# Replacements in an antibody Fv against an Alteromonas MoaD/ThiS family protein

The target was a MoaD/ThiS family protein from Alteromonas.

Target sequence: MIKVTVKFFAFFREQLGISAIDVECAQNSRVQDVLNRLYQDFPRLAEMVKSQNTLCAVNHQLVGLEHALNNGDEVAFLPPVTGG

Starting Fv, numbered sequentially along each chain: VH: EVKLVESGGGLVKPGGSLKLSCAASGFTFSDYIMSWIRQTPEKRLEWVATIGKSFSISYYPDSVKGRFTISKDNARNTLYLQMSSLRSGDTALYYCTRGIKDGYPLDVWGQGTTVTVSS VL: DVLMTQTPLSLPVSLGDQASISCRSSQSLLYSKGNNYLEWYLQKPGQSPKLLIYKASNRASGVPDRFSGSGSGTDFTLKISRVEAEDLGVYYCFQSGIFLLTFGSGTKLEIK

Backbone model:
């Protein structure tokens, strides 16, 4: 088992009222696995995240959903970036 | 019969630590979201911690984040709250509660265990 | 944070009276699909809180029909059509956000 922290910023932090949650997941978990678990337990979160075209970051680096996770990683939900 | 029984409360000095337990019976423990709710001497009800069904998805209000850890042992049907860096404001009757996913009615409450933080 | 404000804090009644308790939230509790995530609990003297009303207007199992909940968004009301001795205690409103859980300050229903 590994432990990751899921962090919420900007719009998400304001709407959710907390800045982080702790998630224990299996070794070799990916960002998608953590998201699927969160959506299964929190359908209202799933609706919010999907409606916002949300970006994901791990340890401050934007990543895709297939990104592998390590113990102690920080997974962030970020609002969309306005294109330049 | 669905039943929740808390234990482990007591008197502790500021800065001290205490671990609360909640024994559950009469339901499939891993099917429910579990929370700790405390009732202050002023009779206010305050949320303290929540842990997900069969996994360790856990979260806390800012007032206890970093000081309290919620955990559970599905094999023993037991919920825990590890408290550290206790303050006088943590004095309360601590309830173990059961909720369903999404929409959280807390439908079963224990009788509570008292934590008193005093010098 | 979501602030939950109950009024009144104390409500003295005679048995048989109608009682009305108000709960106001600092944020809308109305979510998708039209559900308001607002509950009411009763804590009788010496007991743990017990669920009365969920999703603003639905009575929990075993709760008499003299209890009714109403309201939407930020303003909610619990009514008791005819108060009985077993209804005395402290009433709390409660909101469940996706993560954040918040109780109102309580309304003590007592005999005058």
């Amino acid at each position: 088992m590994i432990k990751v922290t899921v962090k919420f910023f900007a719009f998400f932090r304001e709407q959710l009222g907390i800045s982080a949650i702790d998630v224990e997941c299996a070794q070799n978990s990916r960002v998608q696995d953590v998201l699927n678990r969160l959506y299964q337990d929190f359908p209202r979160l799933a609706e919010m995240v999907k409606s916002q075209n949300t970006l994901c970051a791990v340890n401050h680096q934007l990543v895709g959903l297939e990104h592998a996770l390590n113990n102690g990683d920080e997974v962030a939900f970020l609002p969309p970036v306005t294109g330049g | 019969e669905v039943k929740l029984v808390e234990s482990g409360g007591g008197l502790v000095k500021p800065g001290g630590s205490l671990k609360l337990s909640c024994a559950a019976s009469g339901f499939t423990f891993s099917d429910y979201i579990m929370s700790w709710i405390r009732q202050t001497p002023e009779k206010r009800l305050e949320w303290v911690a929540t842990i997900g069904k069969s996994f360790s998805i856990s979260y806390y209000p800012d007032s206890v984040k970093g000081r309290f850890t919620i955990s559970k042992d599905n094999a023993r049907n037991t919920l825990y709250l590890q408290m550290s860096s206790l303050r006088s404001g943590d004095t309360a009757l601590y309830y173990c509660t059961r909720g369903i996913k999404d929409g959280y009615p807390l439908d079963v409450w224990g009788q509570g265990t008292t934590v008193t933080v005093s010098s | 944070d979501v602030l939950m404000t109950q009024t009144p804090l104390s409500l003295p009644v005679s048995l048989g009276d109608q009682a009305s308790i108000s709960c106001r939230s600092s944020q809308s509790l109305l979510y998708s699909k039209g559900n308001n995530y607002l509950e009411w609990y009763l804590q009788k003297p010496g007991q743990s809180p017990k669920l009365l009303i969920y999703k603003a207007s639905n009575r929990a199992s075993g709760v008499p029909d003299r209890f009714s909940g109403s309201g939407s968004g930020t303003d909610f009301t619990l009514k008791i059509s005819r108060v009985e001795a077993e209804d005395l205690g402290v009433y709390y409103c409660f909101q469940s956000g996706i993560f954040l859980l918040t109780f109102g300050s309580g309304t003590k229903l007592e005999i005058k």

All structures and binding effects here are a model's predictions, presumably reasonable guesses, and none was measured.

## Trial 1: heavy-chain D102N

Heavy-chain D102N, in CDR-H3, was predicted to bind far worse than the starting design, the first baseline. The aspartate had only grazed target P43 and R44, yet with asparagine the Fv could not be placed reliably. Losing a negative charge near the arginine may have mattered, but such light contact hardly explains the drop.

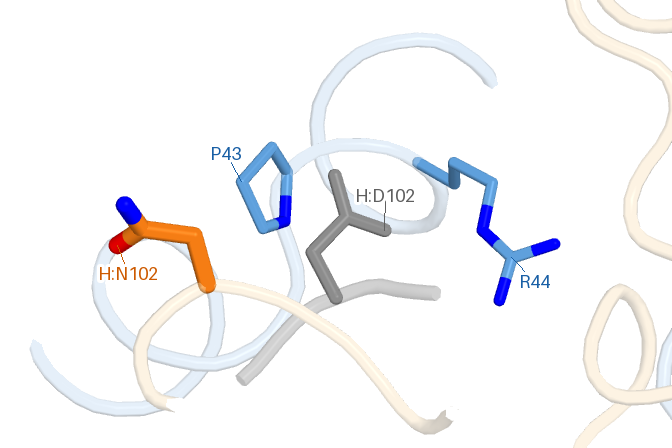
Heavy-chain D102N laid onto the earlier pose near target P43 and R44, with the old side chain gray, the new one orange and target residues blue. The close-ups each come from a single predicted structure, whose polar contacts are dashed; the discussion ignores those that don't recur across predictions.

## Trial 2: light-chain Y31L

Light-chain Y31L, in CDR-L1, underperformed badly in silico. The tyrosine had rested against target R44, and leucine left the binding mode uncertain. An aromatic ring can attract arginine's flat, charged guanidinium group, an interaction leucine cannot offer.

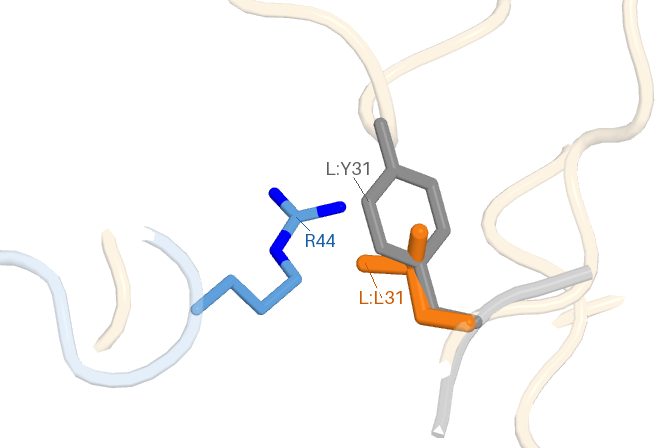
Light-chain Y31L laid onto the earlier pose beside target R44.

## Trial 3: light-chain Y31S

With light-chain Y31S, predicted binding was far worse than the baseline's. Serine kept a hydroxyl but gave up the ring that met target R44, and no dependable pose emerged. Apparently neither hydrophobic bulk nor a short polar group could stand in for tyrosine.

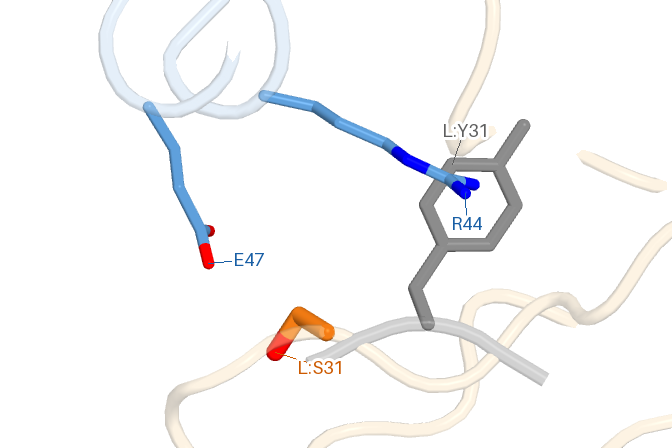
Light-chain Y31S with target R44 and E47.

## Trial 4: heavy-chain I57L

Heavy-chain I57L, in CDR-H2, was predicted to bind much worse. Isoleucine had nestled among target V23, R37, L38 and F42, whereas the leucine variant had no trustworthy placement. These side chains are equal in size but branch at different carbons, so shape probably mattered in this largely nonpolar site.

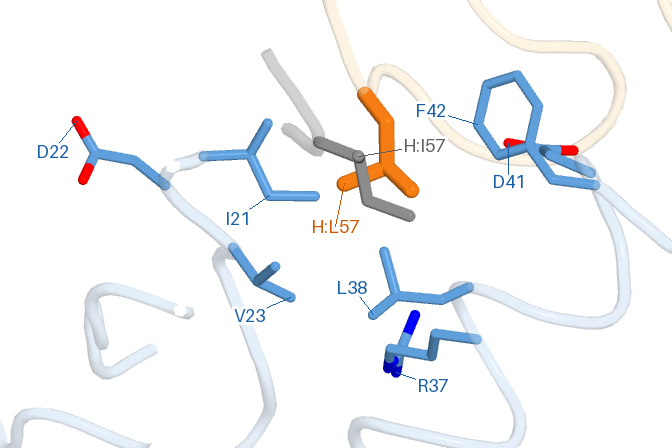
Heavy-chain I57L among target V23, R37, L38 and F42.

## Trial 5: heavy-chain S58G

The CDR-H2 replacement heavy-chain S58G underperformed in silico. Serine had formed a backbone-to-backbone hydrogen bond with D22, on a target strand, while glycine held no lasting contact. The Fv shifted toward target Q40, D41 and P43, and heavy-chain S56 lost its backbone bond to target E24. Glycine's flexibility may have loosened this pairing along the strand.

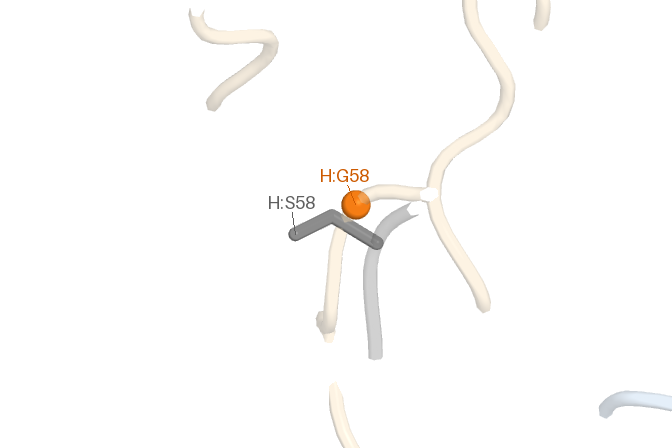
Heavy-chain S58G, with the old binder laid onto the new pose and no target residue near enough to draw.

## Trial 6: heavy-chain Y59F

Heavy-chain Y59F, also in CDR-H2, outperformed the baseline in silico and was carried forward. Both rings lay against target I18, I21 and F42, so the contacts alone did not explain the gain. Plausibly, removing the hydroxyl avoided the cost of burying a polar group against this hydrophobic patch.

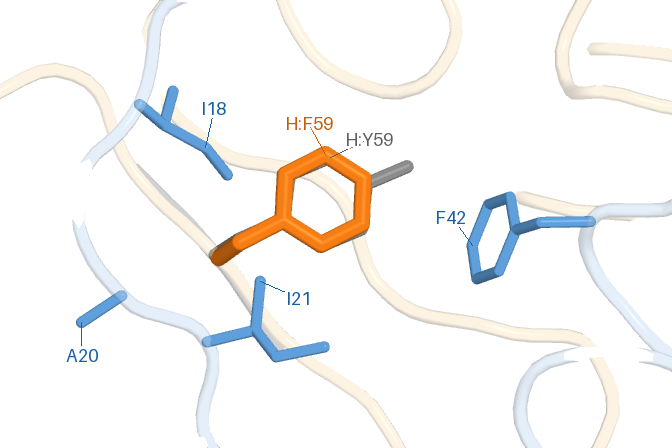
Heavy-chain Y59F against target I18, I21 and F42.

## Trial 7: heavy-chain D102F

Predicted binding became far worse with heavy-chain D102F. In the new baseline, the aspartate leaned on target P43, and phenylalanine left the pose unresolved. Both replacements here removed the charge, which hints at an electrostatic role, although no salt bridge supported that reading.

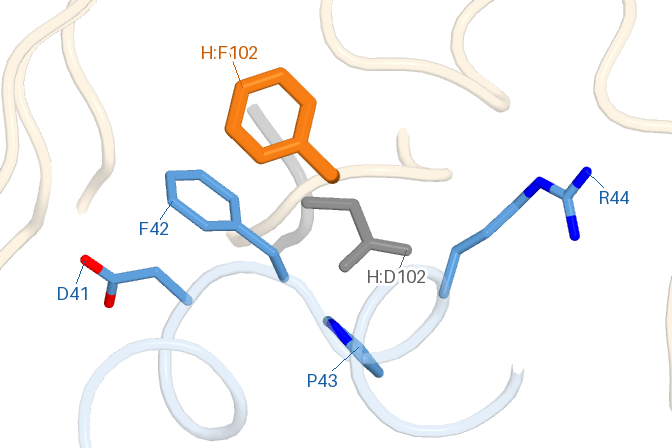
Heavy-chain D102F near target D41, F42, P43 and R44.

## Trial 8: light-chain S96E

Light-chain S96E, in CDR-L3, was predicted to bind better and joined heavy-chain Y59F in the baseline. Glutamate kept serine's backbone hydrogen bond to target R44 and added a salt bridge to it, the likely source of the gain. Light-chain Y31 also gained a hydrogen bond to that arginine, and heavy-chain D62 formed a salt bridge with target R13 and a hydrogen bond with target S19. Some heavy-chain contacts with target D41, F42 and P43 disappeared.

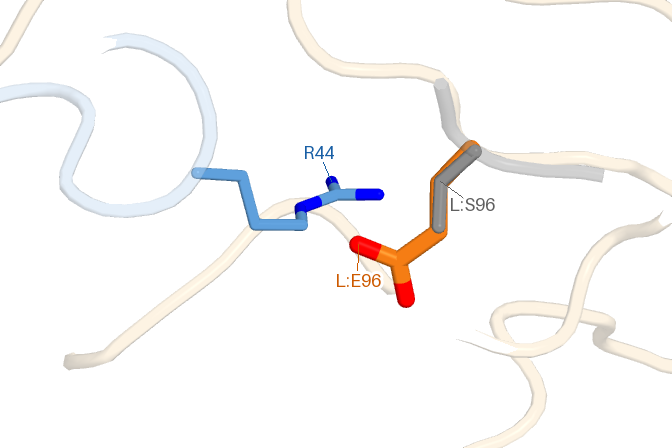
Light-chain S96E beside target R44.

## Trial 9: heavy-chain I57V

Heavy-chain I57V performed about as well as the baseline in silico and was not kept. Valine still touched target L38 and F42 but no longer reached V23, R37 or D41, and the salt bridge from heavy-chain D62 to target R13 was lost. Valine shares isoleucine's beta branch and leucine does not, suggesting that branching mattered more than length.

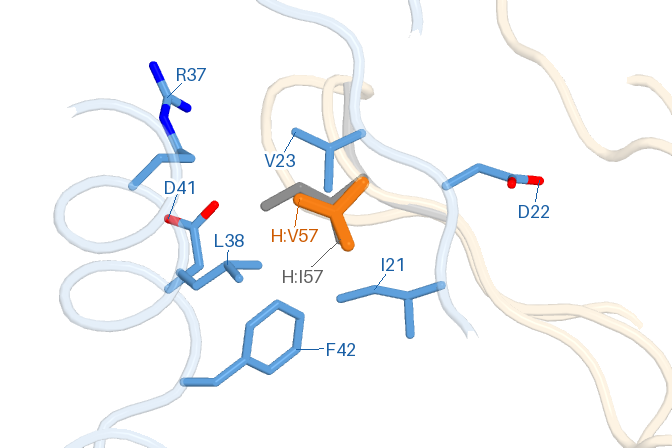
Heavy-chain I57V among target V23, R37, L38, D41 and F42.

## Trial 10: light-chain Y31G

Light-chain Y31G underperformed by a wide margin in silico. The tyrosine had both covered and hydrogen-bonded to target R44, and glycine produced no reliable complex. Like leucine and serine, it lacked the ring that seemed to hold the arginine.

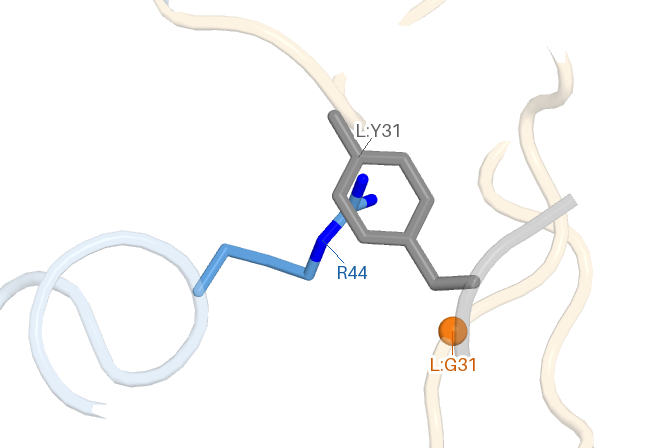
Light-chain Y31G beside target R44.

## Trial 11: light-chain S32Y

For light-chain S32Y, in CDR-L1, the prediction was far worse binding. Serine had hydrogen-bonded to target E47, while tyrosine lay against E47 and M48 and bonded to their backbone. Despite these and other new contacts, heavy-chain W47 and F59 lost target I18, and heavy-chain D62 lost its salt bridge to target R13. The larger ring may have nudged the Fv off that side of the site.

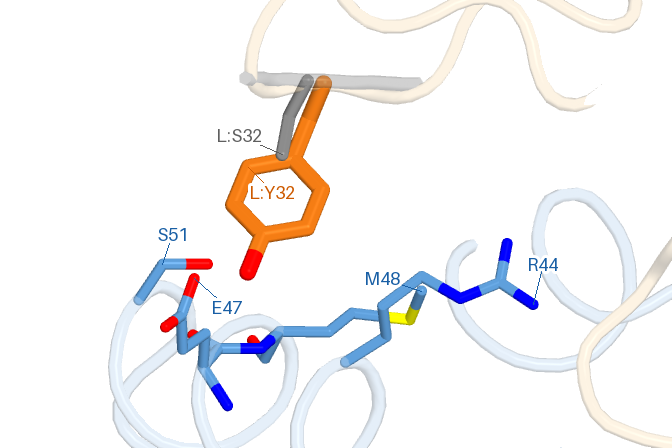
Light-chain S32Y near target E47 and M48, with the old binder laid onto the new pose.

## Trial 12: heavy-chain S56N

Heavy-chain S56N, in CDR-H2, was predicted to bind far worse. Serine had paired its backbone with target E24 and hydrogen-bonded to target R37, but asparagine made only a backbone bond to target D41. Heavy-chain contacts with target R13, I18 and S19 also vanished. Perhaps the larger amide did not fit beside the strand.

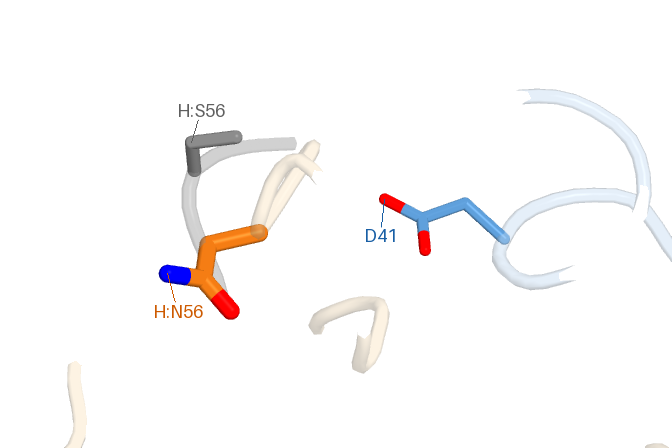
Heavy-chain S56N near target D41, with the old binder laid onto the new pose.

## Trial 13: light-chain S32H

Light-chain S32H underperformed the baseline in silico. Histidine merely brushed target E47, giving up serine's hydrogen bond. Together with the tyrosine result, this suggested that a small donor suited the position better than a ring.

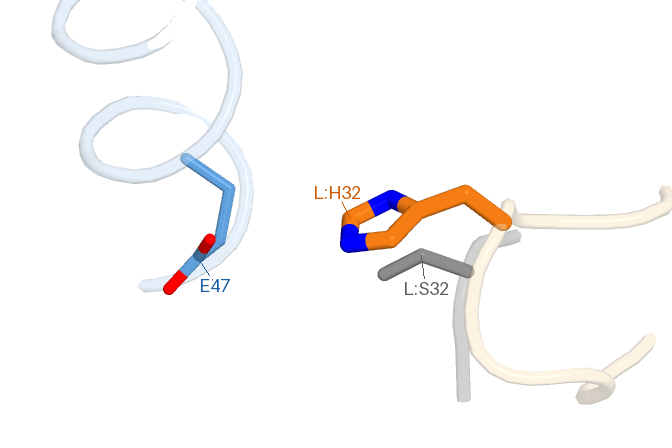
Light-chain S32H beside target E47.

## Trial 14: light-chain F99S

A large loss in predicted binding followed light-chain F99S, in CDR-L3. Phenylalanine had sat among target F8, L16, I18, I21, F42 and L45. Serine touched only L16 of these and hydrogen-bonded to the backbone of target Q15 and L16. The pose moved, and heavy-chain S56 lost target E24. Polar bonds apparently could not make up for a hydrophobic anchor.

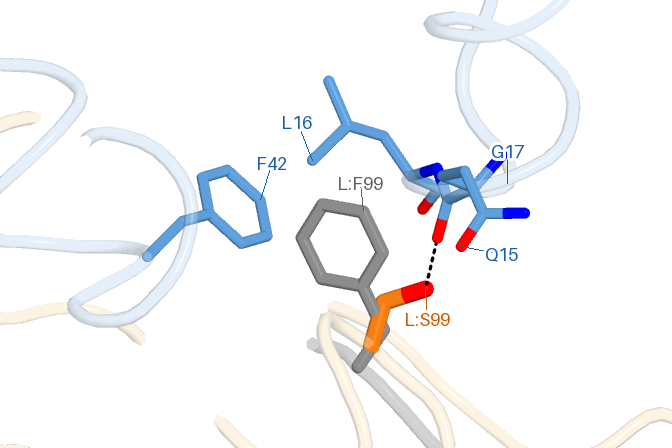
Light-chain F99S near target Q15, L16 and F42, with the old binder laid onto the new pose.

## Trial 15: light-chain Y37E

Light-chain Y37E, in CDR-L1, was predicted to bind worse. Glutamate exchanged tyrosine's packing against target R44 for a salt bridge, but light-chain E96 lost its own bridge to that arginine and light-chain Y31 lost its hydrogen bond. The two acids probably competed for one partner.

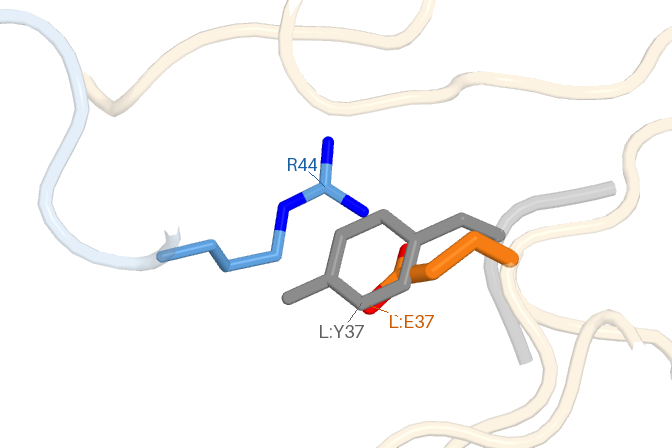
Light-chain Y37E beside target R44.

## Trial 16: light-chain I98L

In silico, light-chain I98L, in CDR-L3, greatly underperformed the baseline. Leucine touched the same target residues as isoleucine, L16, R44 and L45, so local contacts did not explain the result. Farther away, heavy-chain W47 lost target I18 and heavy-chain D62 lost target R13 and S19, perhaps because the altered branching changed how the Fv sat.

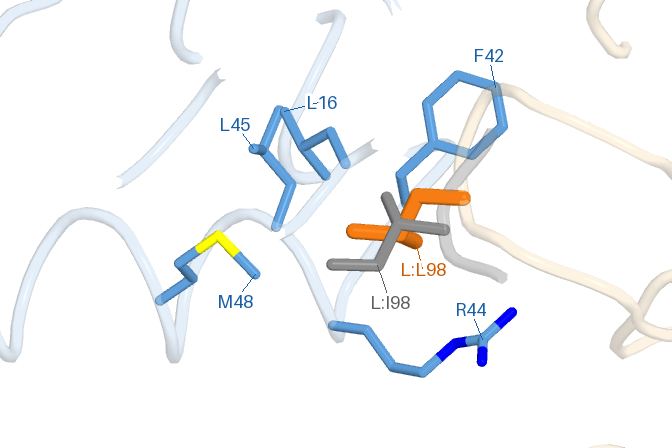
Light-chain I98L among target L16, R44 and L45.

## The final design

The best design carried heavy-chain Y59F + light-chain S96E. It was predicted to bind far better than the starting Fv, with a confidently modelled interface.

Final sequence: VH: EVKLVESGGGLVKPGGSLKLSCAASGFTFSDYIMSWIRQTPEKRLEWVATIGKSFSISFYPDSVKGRFTISKDNARNTLYLQMSSLRSGDTALYYCTRGIKDGYPLDVWGQGTTVTVSS VL: DVLMTQTPLSLPVSLGDQASISCRSSQSLLYSKGNNYLEWYLQKPGQSPKLLIYKASNRASGVPDRFSGSGSGTDFTLKISRVEAEDLGVYYCFQEGIFLLTFGSGTKLEIK

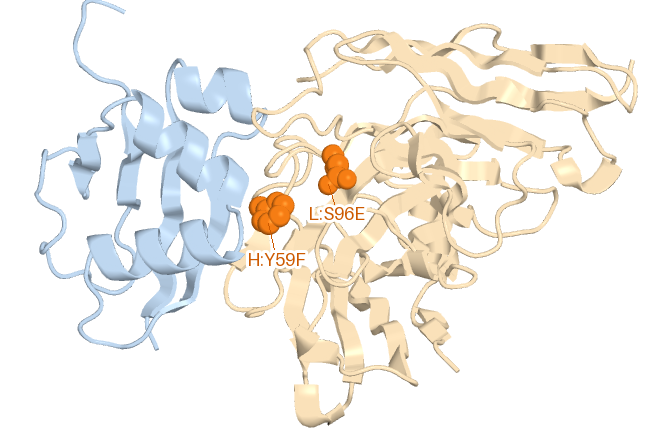
The final complex, with the target pale blue, the binder pale orange and the side chains that differ from the start as orange spheres.

## What this target wants from a binder

The predictions favored nonpolar side chains on the hydrophobic patch around target I18, I21 and F42: phenylalanine at heavy-chain 59 and light-chain 99, isoleucine at light-chain 98, and isoleucine or valine at heavy-chain 57. Along the target strand bearing D22 and E24, they favored the backbone pairing of heavy-chain S56 and S58.

Target R44 was best served by tyrosines at light-chain 31 and 37 and a single salt bridge from light-chain E96. Serine at light-chain 32 suited target E47, and aspartate was preferred at heavy-chain 102 for unclear reasons.

The predictions argued against swapping either isoleucine for leucine, removing the interface's aromatic rings, enlarging light-chain S32 or heavy-chain S56, putting glycine at heavy-chain 58, or offering target R44 a competing acid. A new contact counted for little when established ones were lost with it.